# Designing a minibinder against rubredoxin

The target is rubredoxin from Oscillospiraceae: MENKKYKCAKCGYTYDPEVGDPKHGIEPGTPFEELPDDWKCPRCRKPKDQFVEKEEKKEPTYMEEKNVILEAMKKAGEPLNAGKIAELTGLDRKIVDKAMAAMKKEGSIVSPVRCKWEPAEK

The starting minibinder: SFPYYYFKDENMAIAFDMLKDFVRAEIKKNGGKVTKEIIRDVVAEGYPEYLDELTDHFYYYFRN

Computed backbone of the complex, before any changes:
């Protein structure tokens, strides 16, 4: 069985099988599918059927991160700082910083304005 | 000189590498005079989350 996470559609509580819900008798390692039908969100008490499967999200690979960042830069049409890039892409700031350092090193981005970056190929 | 390899985390080391040339350029604009004020201005613009730590690192890095 996969350890898929499920999210309450109303309150955003995430059921993580690795954590379980021990306060309500659900041990760690319990897949969502094995929860009792009368189990309820521990945060908002909504029924189990209000939960949606959270798609398994792997962290993006460098190539995926690079493409997302470059597309955001091209769409903006102006040099951007790392904070704005993280905001526009929805990527974690640490991921953006690490990807941009690699992109700078390989020559994929250049800095025409202090602390702002753009694609080397416009 | 301050040992720049003692960053508190990997992201601070990345921020140092990303800002280093910008700080160098500002020092050059300042007639080669290294002050925390000009360094702090660059750090605040790029990586304000490391404002004090990176300002100190760059200050000691460029004075040596």
């Amino acid at each position: 069985m996969e350890n898929k996470k499920y999210k309450c559609a109303k309150c955003g509580y995430t059921y993580d099988p690795e954590v379980g819900d021990p306060k309500h008798g659900i041990e760690p390692g319990t897949p969502f599918e094995e929860l009792p039908d009368d189990w309820k969100c521990p945060r908002c008490r909504k029924p189990k059927d209000q939960f949606v499967e959270k798609e398994e999200k792997k962290e993006p690979t460098y190539m995926e991160e690079k493409n997302v960042i470059l597309e955001a830069m091209k769409k903006a049409g102006e040099p951007l700082n790392a904070g704005k890039i993280a905001e526009l892409t929805g990527l974690d700031r640490k991921i953006v910083d690490k990807a941009m350092a690699a992109m700078k090193k390989e020559g994929s981005i250049v800095s025409p304005v202090r602390c702002k970056w753009e694609p080397a190929e416009k | 000189s301050f040992p720049y390899y003692y960053f508190k985390d990997e992201n601070m080391a990345i921020a140092f590498d990303m800002l280093k040339d910008f700080v160098r350029a500002e020092i050059k604009k300042n007639g080669g005079k290294v002050t925390k004020e000009i360094i702090r201005d660059v750090v605040a613009e790029g990586y304000p989350e490391y404002l004090d730590e990176l300002t100190d690192h760059f200050y000691y890095y460029f004075r040596n």

Every structure and effect described here is a computed prediction, and none comes from a binding measurement.

## The binder's helices and the loop beyond them

Would you expect Ile14Arg, Met18Leu and Glu26Trp to help the starting binder engage the target?

Prediction: No, they should hinder engagement. Originally, Ile14 lies against target Asp97 and Lys98, Met18 nestles among target Met100, Ala101, Lys104 and Trp117, and Glu26 forms a salt bridge with target Arg114. The variant cannot be placed reliably, and none of these first-helix changes can be blamed alone. The starting binder remains the template, the best design so far, on which each new design is built.

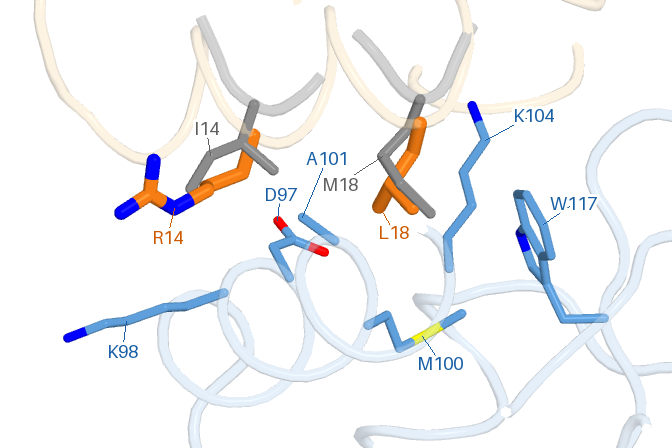
Met18Leu and Ile14Arg near target Asp97, Lys98, Met100 and Trp117, with old side chains gray, new ones orange and target residues blue. Throughout, dashed lines are the polar contacts of just the one model drawn; the text counts only contacts that most of the models share.

Do Met18Ile and Glu49Asp make this binder stickier to the target?

Prediction: No, it should be less sticky. Ile18 touches target Asp97 and Ala101 but misses Met100, Lys104 and Trp117. In the binder's loop, Asp49 loses the salt bridge that Glu49 makes with target Arg93. Both replacements may lack the necessary reach.

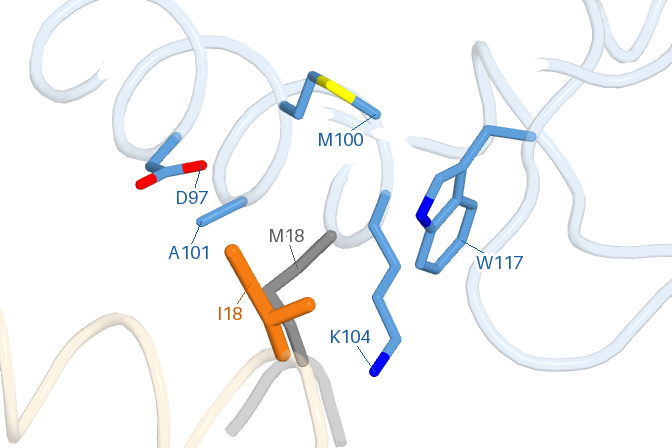
Met18Ile beside target Asp97, Met100, Ala101, Lys104 and Trp117.

Do Glu10Pro, Asp41Trp and Glu45Ser make this a weaker binder?

Prediction: Yes, it is expected to be far weaker. In the template, Glu10 pairs with target Lys98, while Asp41 and Glu45 on the second helix pair with target Arg114. No dependable bound arrangement emerges. Lost charge attraction is a plausible cause, though proline could also disturb the first helix.

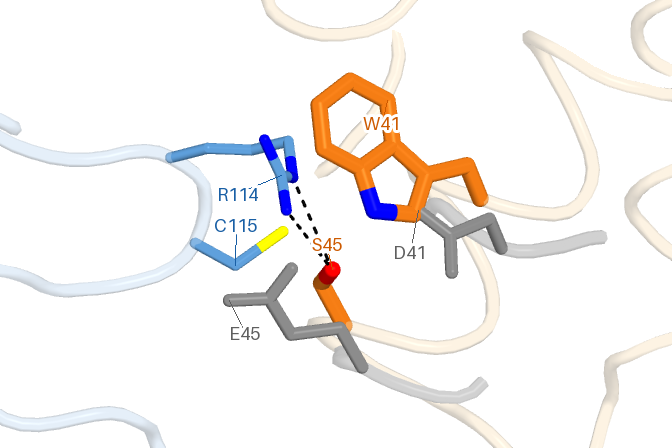
Glu45Ser and Asp41Trp beside target Arg114 and Cys115.

Briefly: Asn11Thr, Asp17Glu and Met18Arg, and binding?

Prediction: They should impair it severely. The template's Asn11 rests against target Lys94, and Asp17 has a backbone hydrogen bond with target Lys104. The variant's placement is uncertain, but putting charged arginine into Met18's largely nonpolar surroundings may be costly.

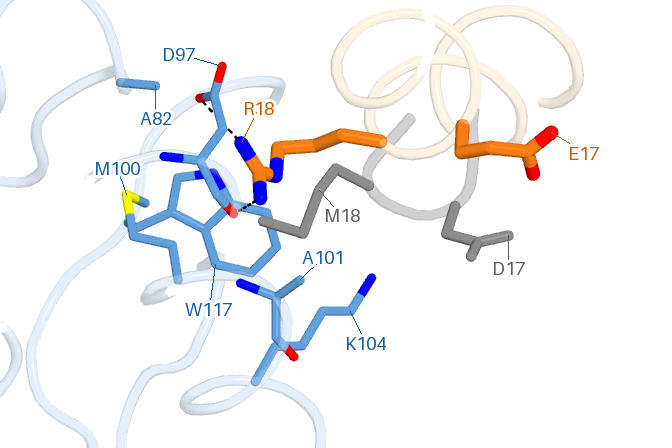
Met18Arg and Asp17Glu near target Met100, Ala101, Lys104 and Trp117.

Would you expect Asp21Glu and Tyr47Arg to help this binder engage the target?

Prediction: No, they should hinder it. Loop residue Tyr47 lies against target Arg93 and Asp97 and hydrogen-bonds to the latter. Arg47 makes a salt bridge with Asp97 but brings positive charge near Arg93, which may outweigh that gain. Glu21 finds no lasting partner, and binder Glu10 loses its bridge to target Lys98.

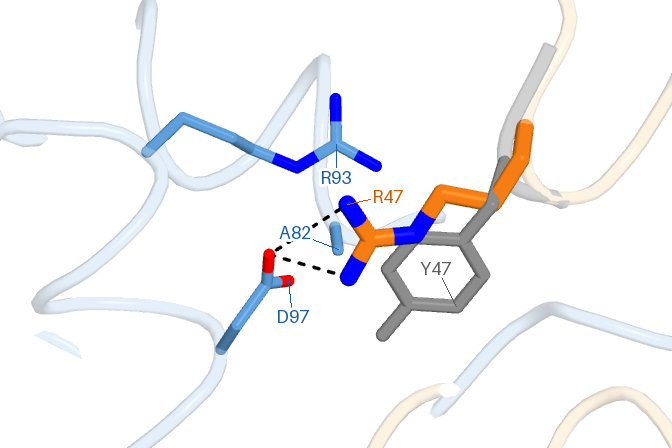
Tyr47Arg beside target Ala82, Arg93 and Asp97.

Do Asn11Asp, Phe22Ile and Glu49Asp make this binder stickier?

Prediction: No, it is modelled as less sticky. On the template's first helix, Phe22 fits against target Ser111, Arg114, Cys115 and Trp117. Losing that ring could matter, as could altering the partners of target Lys94 and Arg93. Without a trustworthy bound model, the new contacts are unknown.

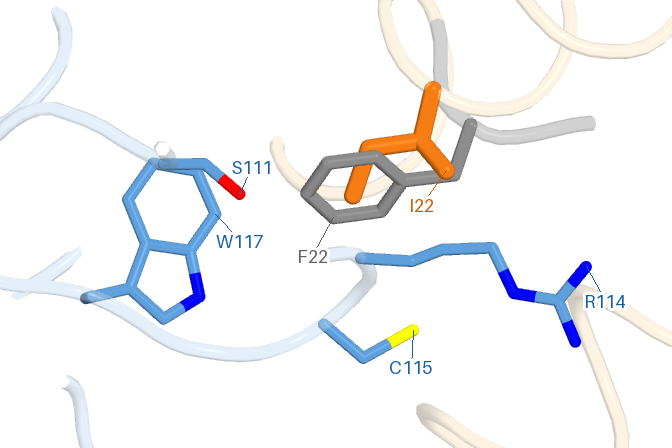
Phe22Ile beside target Ser111, Arg114, Cys115 and Trp117.

Do Met18Trp, Leu19Phe and Val42Trp weaken binding?

Prediction: Yes, binding should be much weaker. In the template, Met18 is already surrounded by target residues, Leu19 grazes target Cys115, and Val42 leans on target Arg114. All are replaced by larger aromatic residues, so crowding is a reasonable guess, although the complex is too uncertain to confirm it.

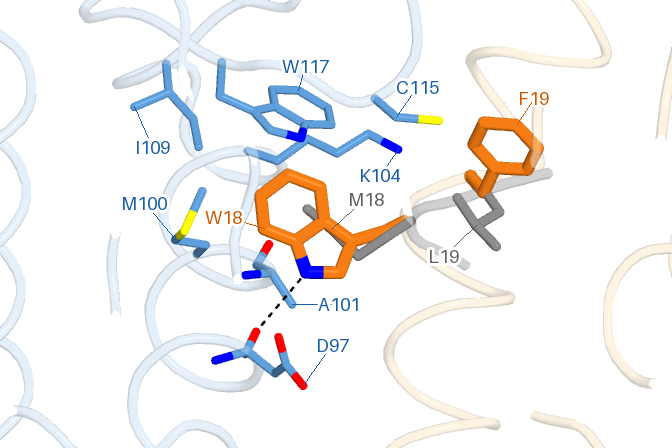
Met18Trp and Leu19Phe near target Met100, Lys104, Cys115 and Trp117.

Briefly: Asn11Ser with Tyr47Ile, and binding?

Prediction: A large impairment is expected, with no clear way of docking. Serine shortens the side chain that meets target Lys94. Isoleucine offers neither tyrosine's flat ring for target Arg93 nor its hydrogen-bonding hydroxyl for target Asp97. Either change could contribute.

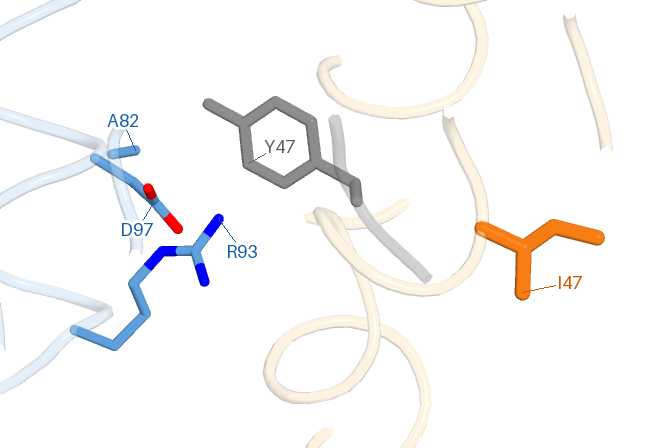
Tyr47Ile, overlaid on the template's pose, near target Ala82, Arg93 and Asp97.

## Packing around target Trp117 and Asp97

Would you expect Phe22Leu alone to help this binder engage the target?

Prediction: No, it should greatly hinder engagement. This substitution is enough to leave the binder without a reliable position. Leucine is still hydrophobic, which suggests that the patch formed by target Ser111, Arg114, Cys115 and Trp117 needs the size or flat shape of phenylalanine.

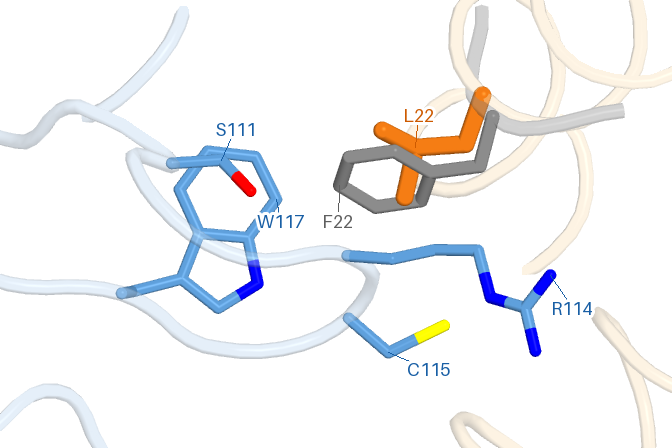
Phe22Leu beside target Ser111, Arg114, Cys115 and Trp117.

Do Ile14Gln and Gly46Phe make this binder stickier?

Prediction: No, it should be less sticky. Ile14's packing against target Asp97 and Lys98 gives way to a glancing touch on Lys98 and Ala101. Phe46 keeps glycine's backbone hydrogen bond to target Arg93 and adds contact with Cys115. Contacts shift along the first helix, where binder Glu10 loses its salt bridge and Asp17 its hydrogen bond, perhaps reflecting a poorer fit.

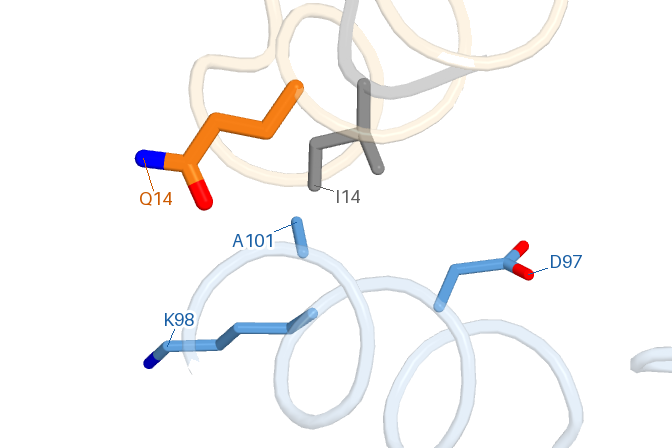
Ile14Gln beside target Asp97, Lys98 and Ala101.

Does Met18Phe make this a weaker binder?

Prediction: Yes, it is computed to be weaker. The ring meets the same target residues as methionine, but binder Asp17 loses its hydrogen bond to target Lys104, and binder Glu26 stops packing against target Arg114. Flexible methionine may fill this site while letting the rest of the helix settle better.

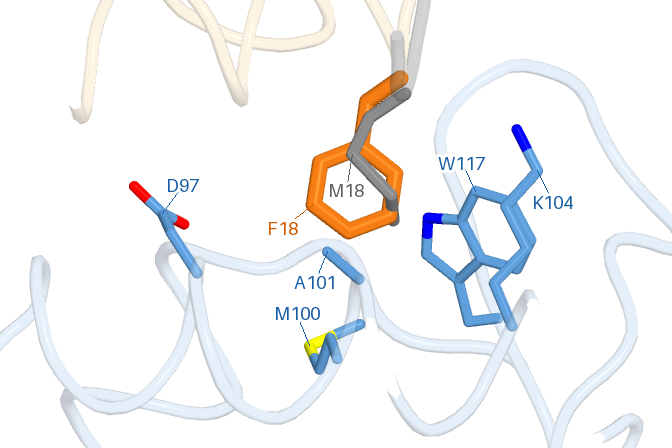
Met18Phe among target Met100, Ala101, Lys104 and Trp117.

Briefly: Tyr47His and binding?

Prediction: It should improve binding, and this design becomes the template. His47 only brushes target Arg93 and Asp97, where tyrosine makes firmer contact, while binder Asp21 gains a salt bridge with target Lys104. A smaller polar ring may let the binder sit differently, but the local contacts alone do not explain the gain.

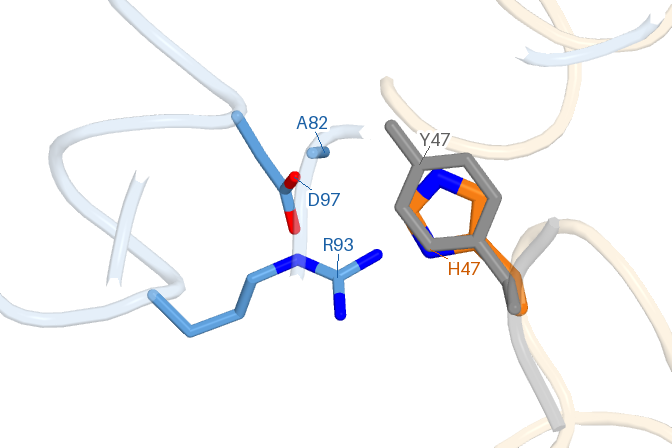
Tyr47His beside target Ala82, Arg93 and Asp97.

## Around target Arg114 and the edges of the interface

Would you expect Phe22Ile and Glu45Pro to help the His47 template engage the target?

Prediction: No, they should hinder it severely, and no convincing complex forms in the model. The design gives up both Phe22's ring and Glu45's charge pairing with target Arg114. Proline, which lacks a backbone amide hydrogen, may also distort the second helix.

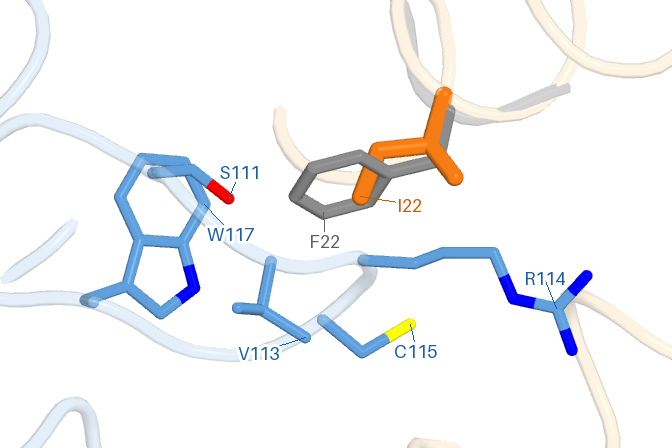
Phe22Ile, overlaid on the template's pose, near target Ser111, Arg114, Cys115 and Trp117.

Do Phe22Met and Glu45Asp make this binder stickier?

Prediction: No, it should be far less sticky. Methionine stays nonpolar but has no ring, and aspartate stays acidic but has less reach toward target Arg114 and Cys115. The new contacts are unresolved, though Phe22Leu suggests that losing the ring could be enough.

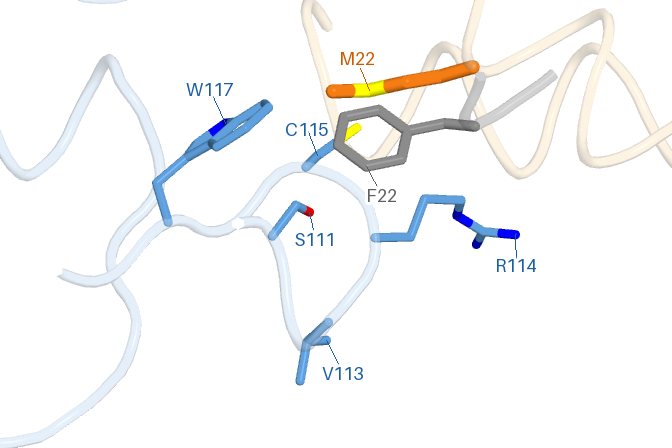
Phe22Met beside target Ser111, Arg114, Cys115 and Trp117.

Does Glu37Asp make this a weaker binder?

Prediction: No, predicted binding is about unchanged. This second-helix position has no stable contact with the target before or after, and it keeps its charge, so little effect is unsurprising. The template retains Glu37.

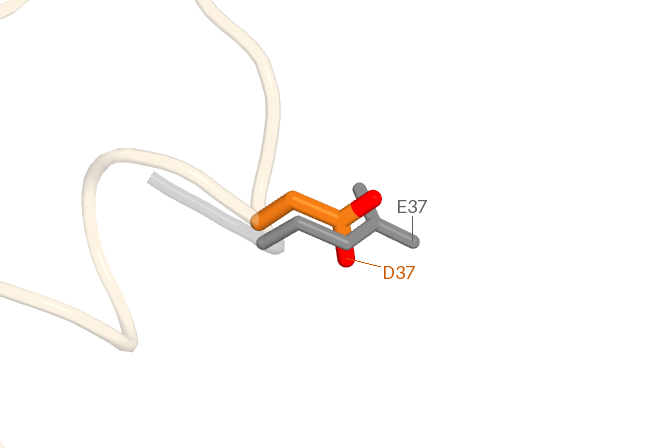
Glu37Asp, with no target residue close enough to be drawn.

Briefly: Asp9Glu, Glu26Asp and Glu49Met, and binding?

Prediction: Together they should improve it, and all enter the template. The longer Glu9 reaches from a binder loop to form a new salt bridge with target Lys94, while Asp26 keeps the bridge to target Arg114 without Glu26's packing. Met49 lies against target Arg93 and removes a negative charge near target Asp97.

Binder Asn11 also gains a hydrogen bond to Asp97 and His47 settles against Arg93, although binder Asp17 loses its hydrogen bond. Better charge matching plausibly helps, but no single substitution can take the credit.

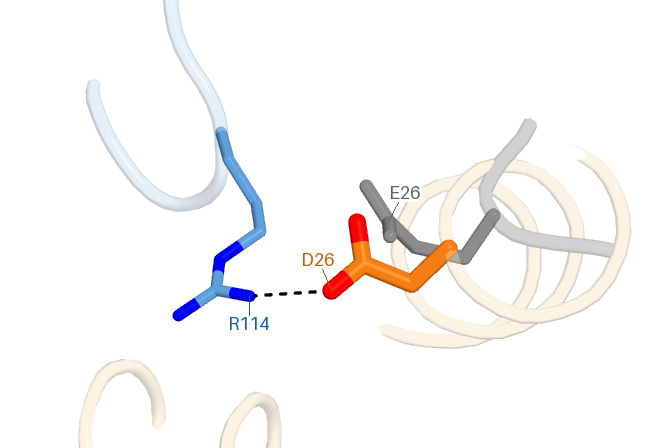
Glu26Asp beside target Arg114.

Would you expect Met18Leu, Leu19Glu and Met49Phe to help this binder engage the target?

Prediction: No, they should hinder engagement greatly, leaving the binder's position in doubt. Leucine may fill the site by target Met100 and Trp117 less well, and Glu19 puts a charge where a nonpolar residue skims target Cys115. Phe49 also replaces a flexible partner of target Arg93 with a stiffer one.

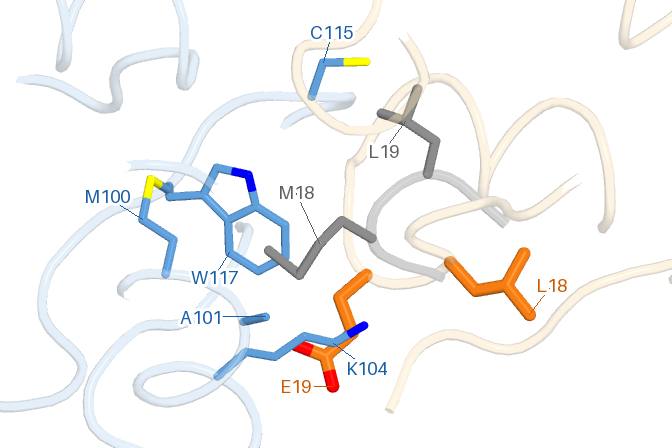
Met18Leu and Leu19Glu, overlaid on the template's pose, near target Met100, Cys115 and Trp117.

Do Tyr6Pro and Lys20Arg make this binder stickier?

Prediction: Yes, it should be stickier, and both are kept. Neither position has a persistent target contact before or after, so direct contacts do not explain the result. Proline might stiffen its loop, or arginine might stabilize the first helix, but both ideas are conjecture.

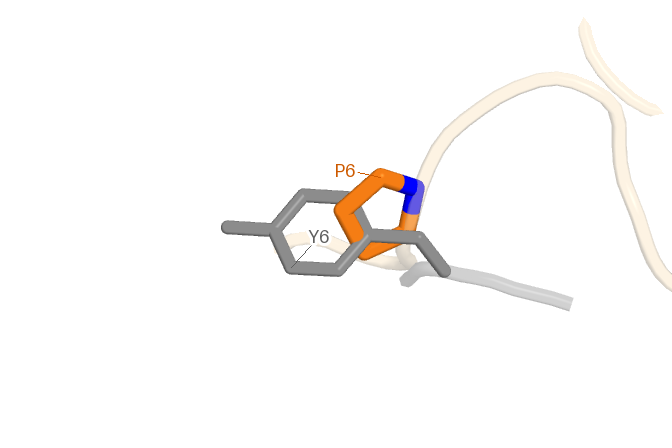
Tyr6Pro, with no target residue near enough to be shown.

## The whole interface

The best design carries Tyr6Pro, Asp9Glu, Lys20Arg, Glu26Asp, Tyr47His and Glu49Met. It is predicted to bind far better than the starting binder, and its interface is modelled with confidence.

Its sequence: SFPYYPFKEENMAIAFDMLRDFVRADIKKNGGKVTKEIIRDVVAEGHPMYLDELTDHFYYYFRN

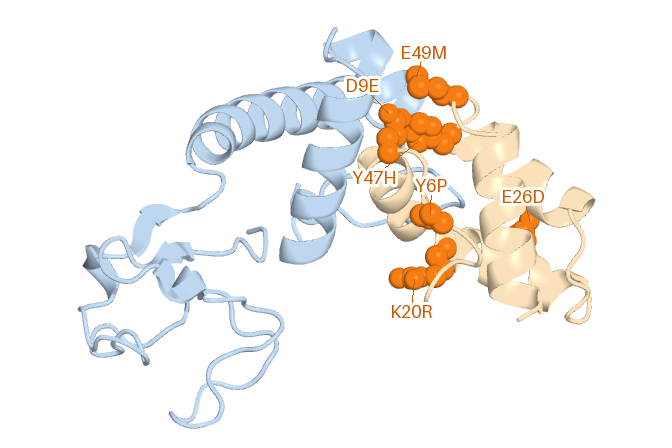
The final complex, with the target pale blue, the binder pale orange and side chains that differ from the start as orange spheres.

The predictions favor a nonpolar center on the binder's first helix: Ile14 against target Asp97 and Lys98, flexible Met18 by target Met100 and Trp117, and aromatic Phe22 against the target loop from Ser111 to Trp117. The evidence is clearest for Met18 and Phe22, where even a lone hydrophobic replacement lowers predicted binding.

Around that center, they favor acidic side chains facing the target's positive charges. Binder Asp26, Asp41 and Glu45 surround target Arg114, with Val42 packed alongside, and binder Glu9 meets target Lys94. Where target Arg93 and Asp97 place opposite charges together, uncharged partners appear to suit best. In the final model, binder His47 hydrogen-bonds to both, Asn11 bonds to Asp97, and Met49 and the Gly46 backbone engage Arg93.

The predictions argue against removing the ring at binder position 22 or putting branched, bulky or charged residues at 18. Less firmly, because these substitutions come in combinations, they also discourage arginine or isoleucine at 47, proline in the contacting helices, and stripping away the acids around target Arg114.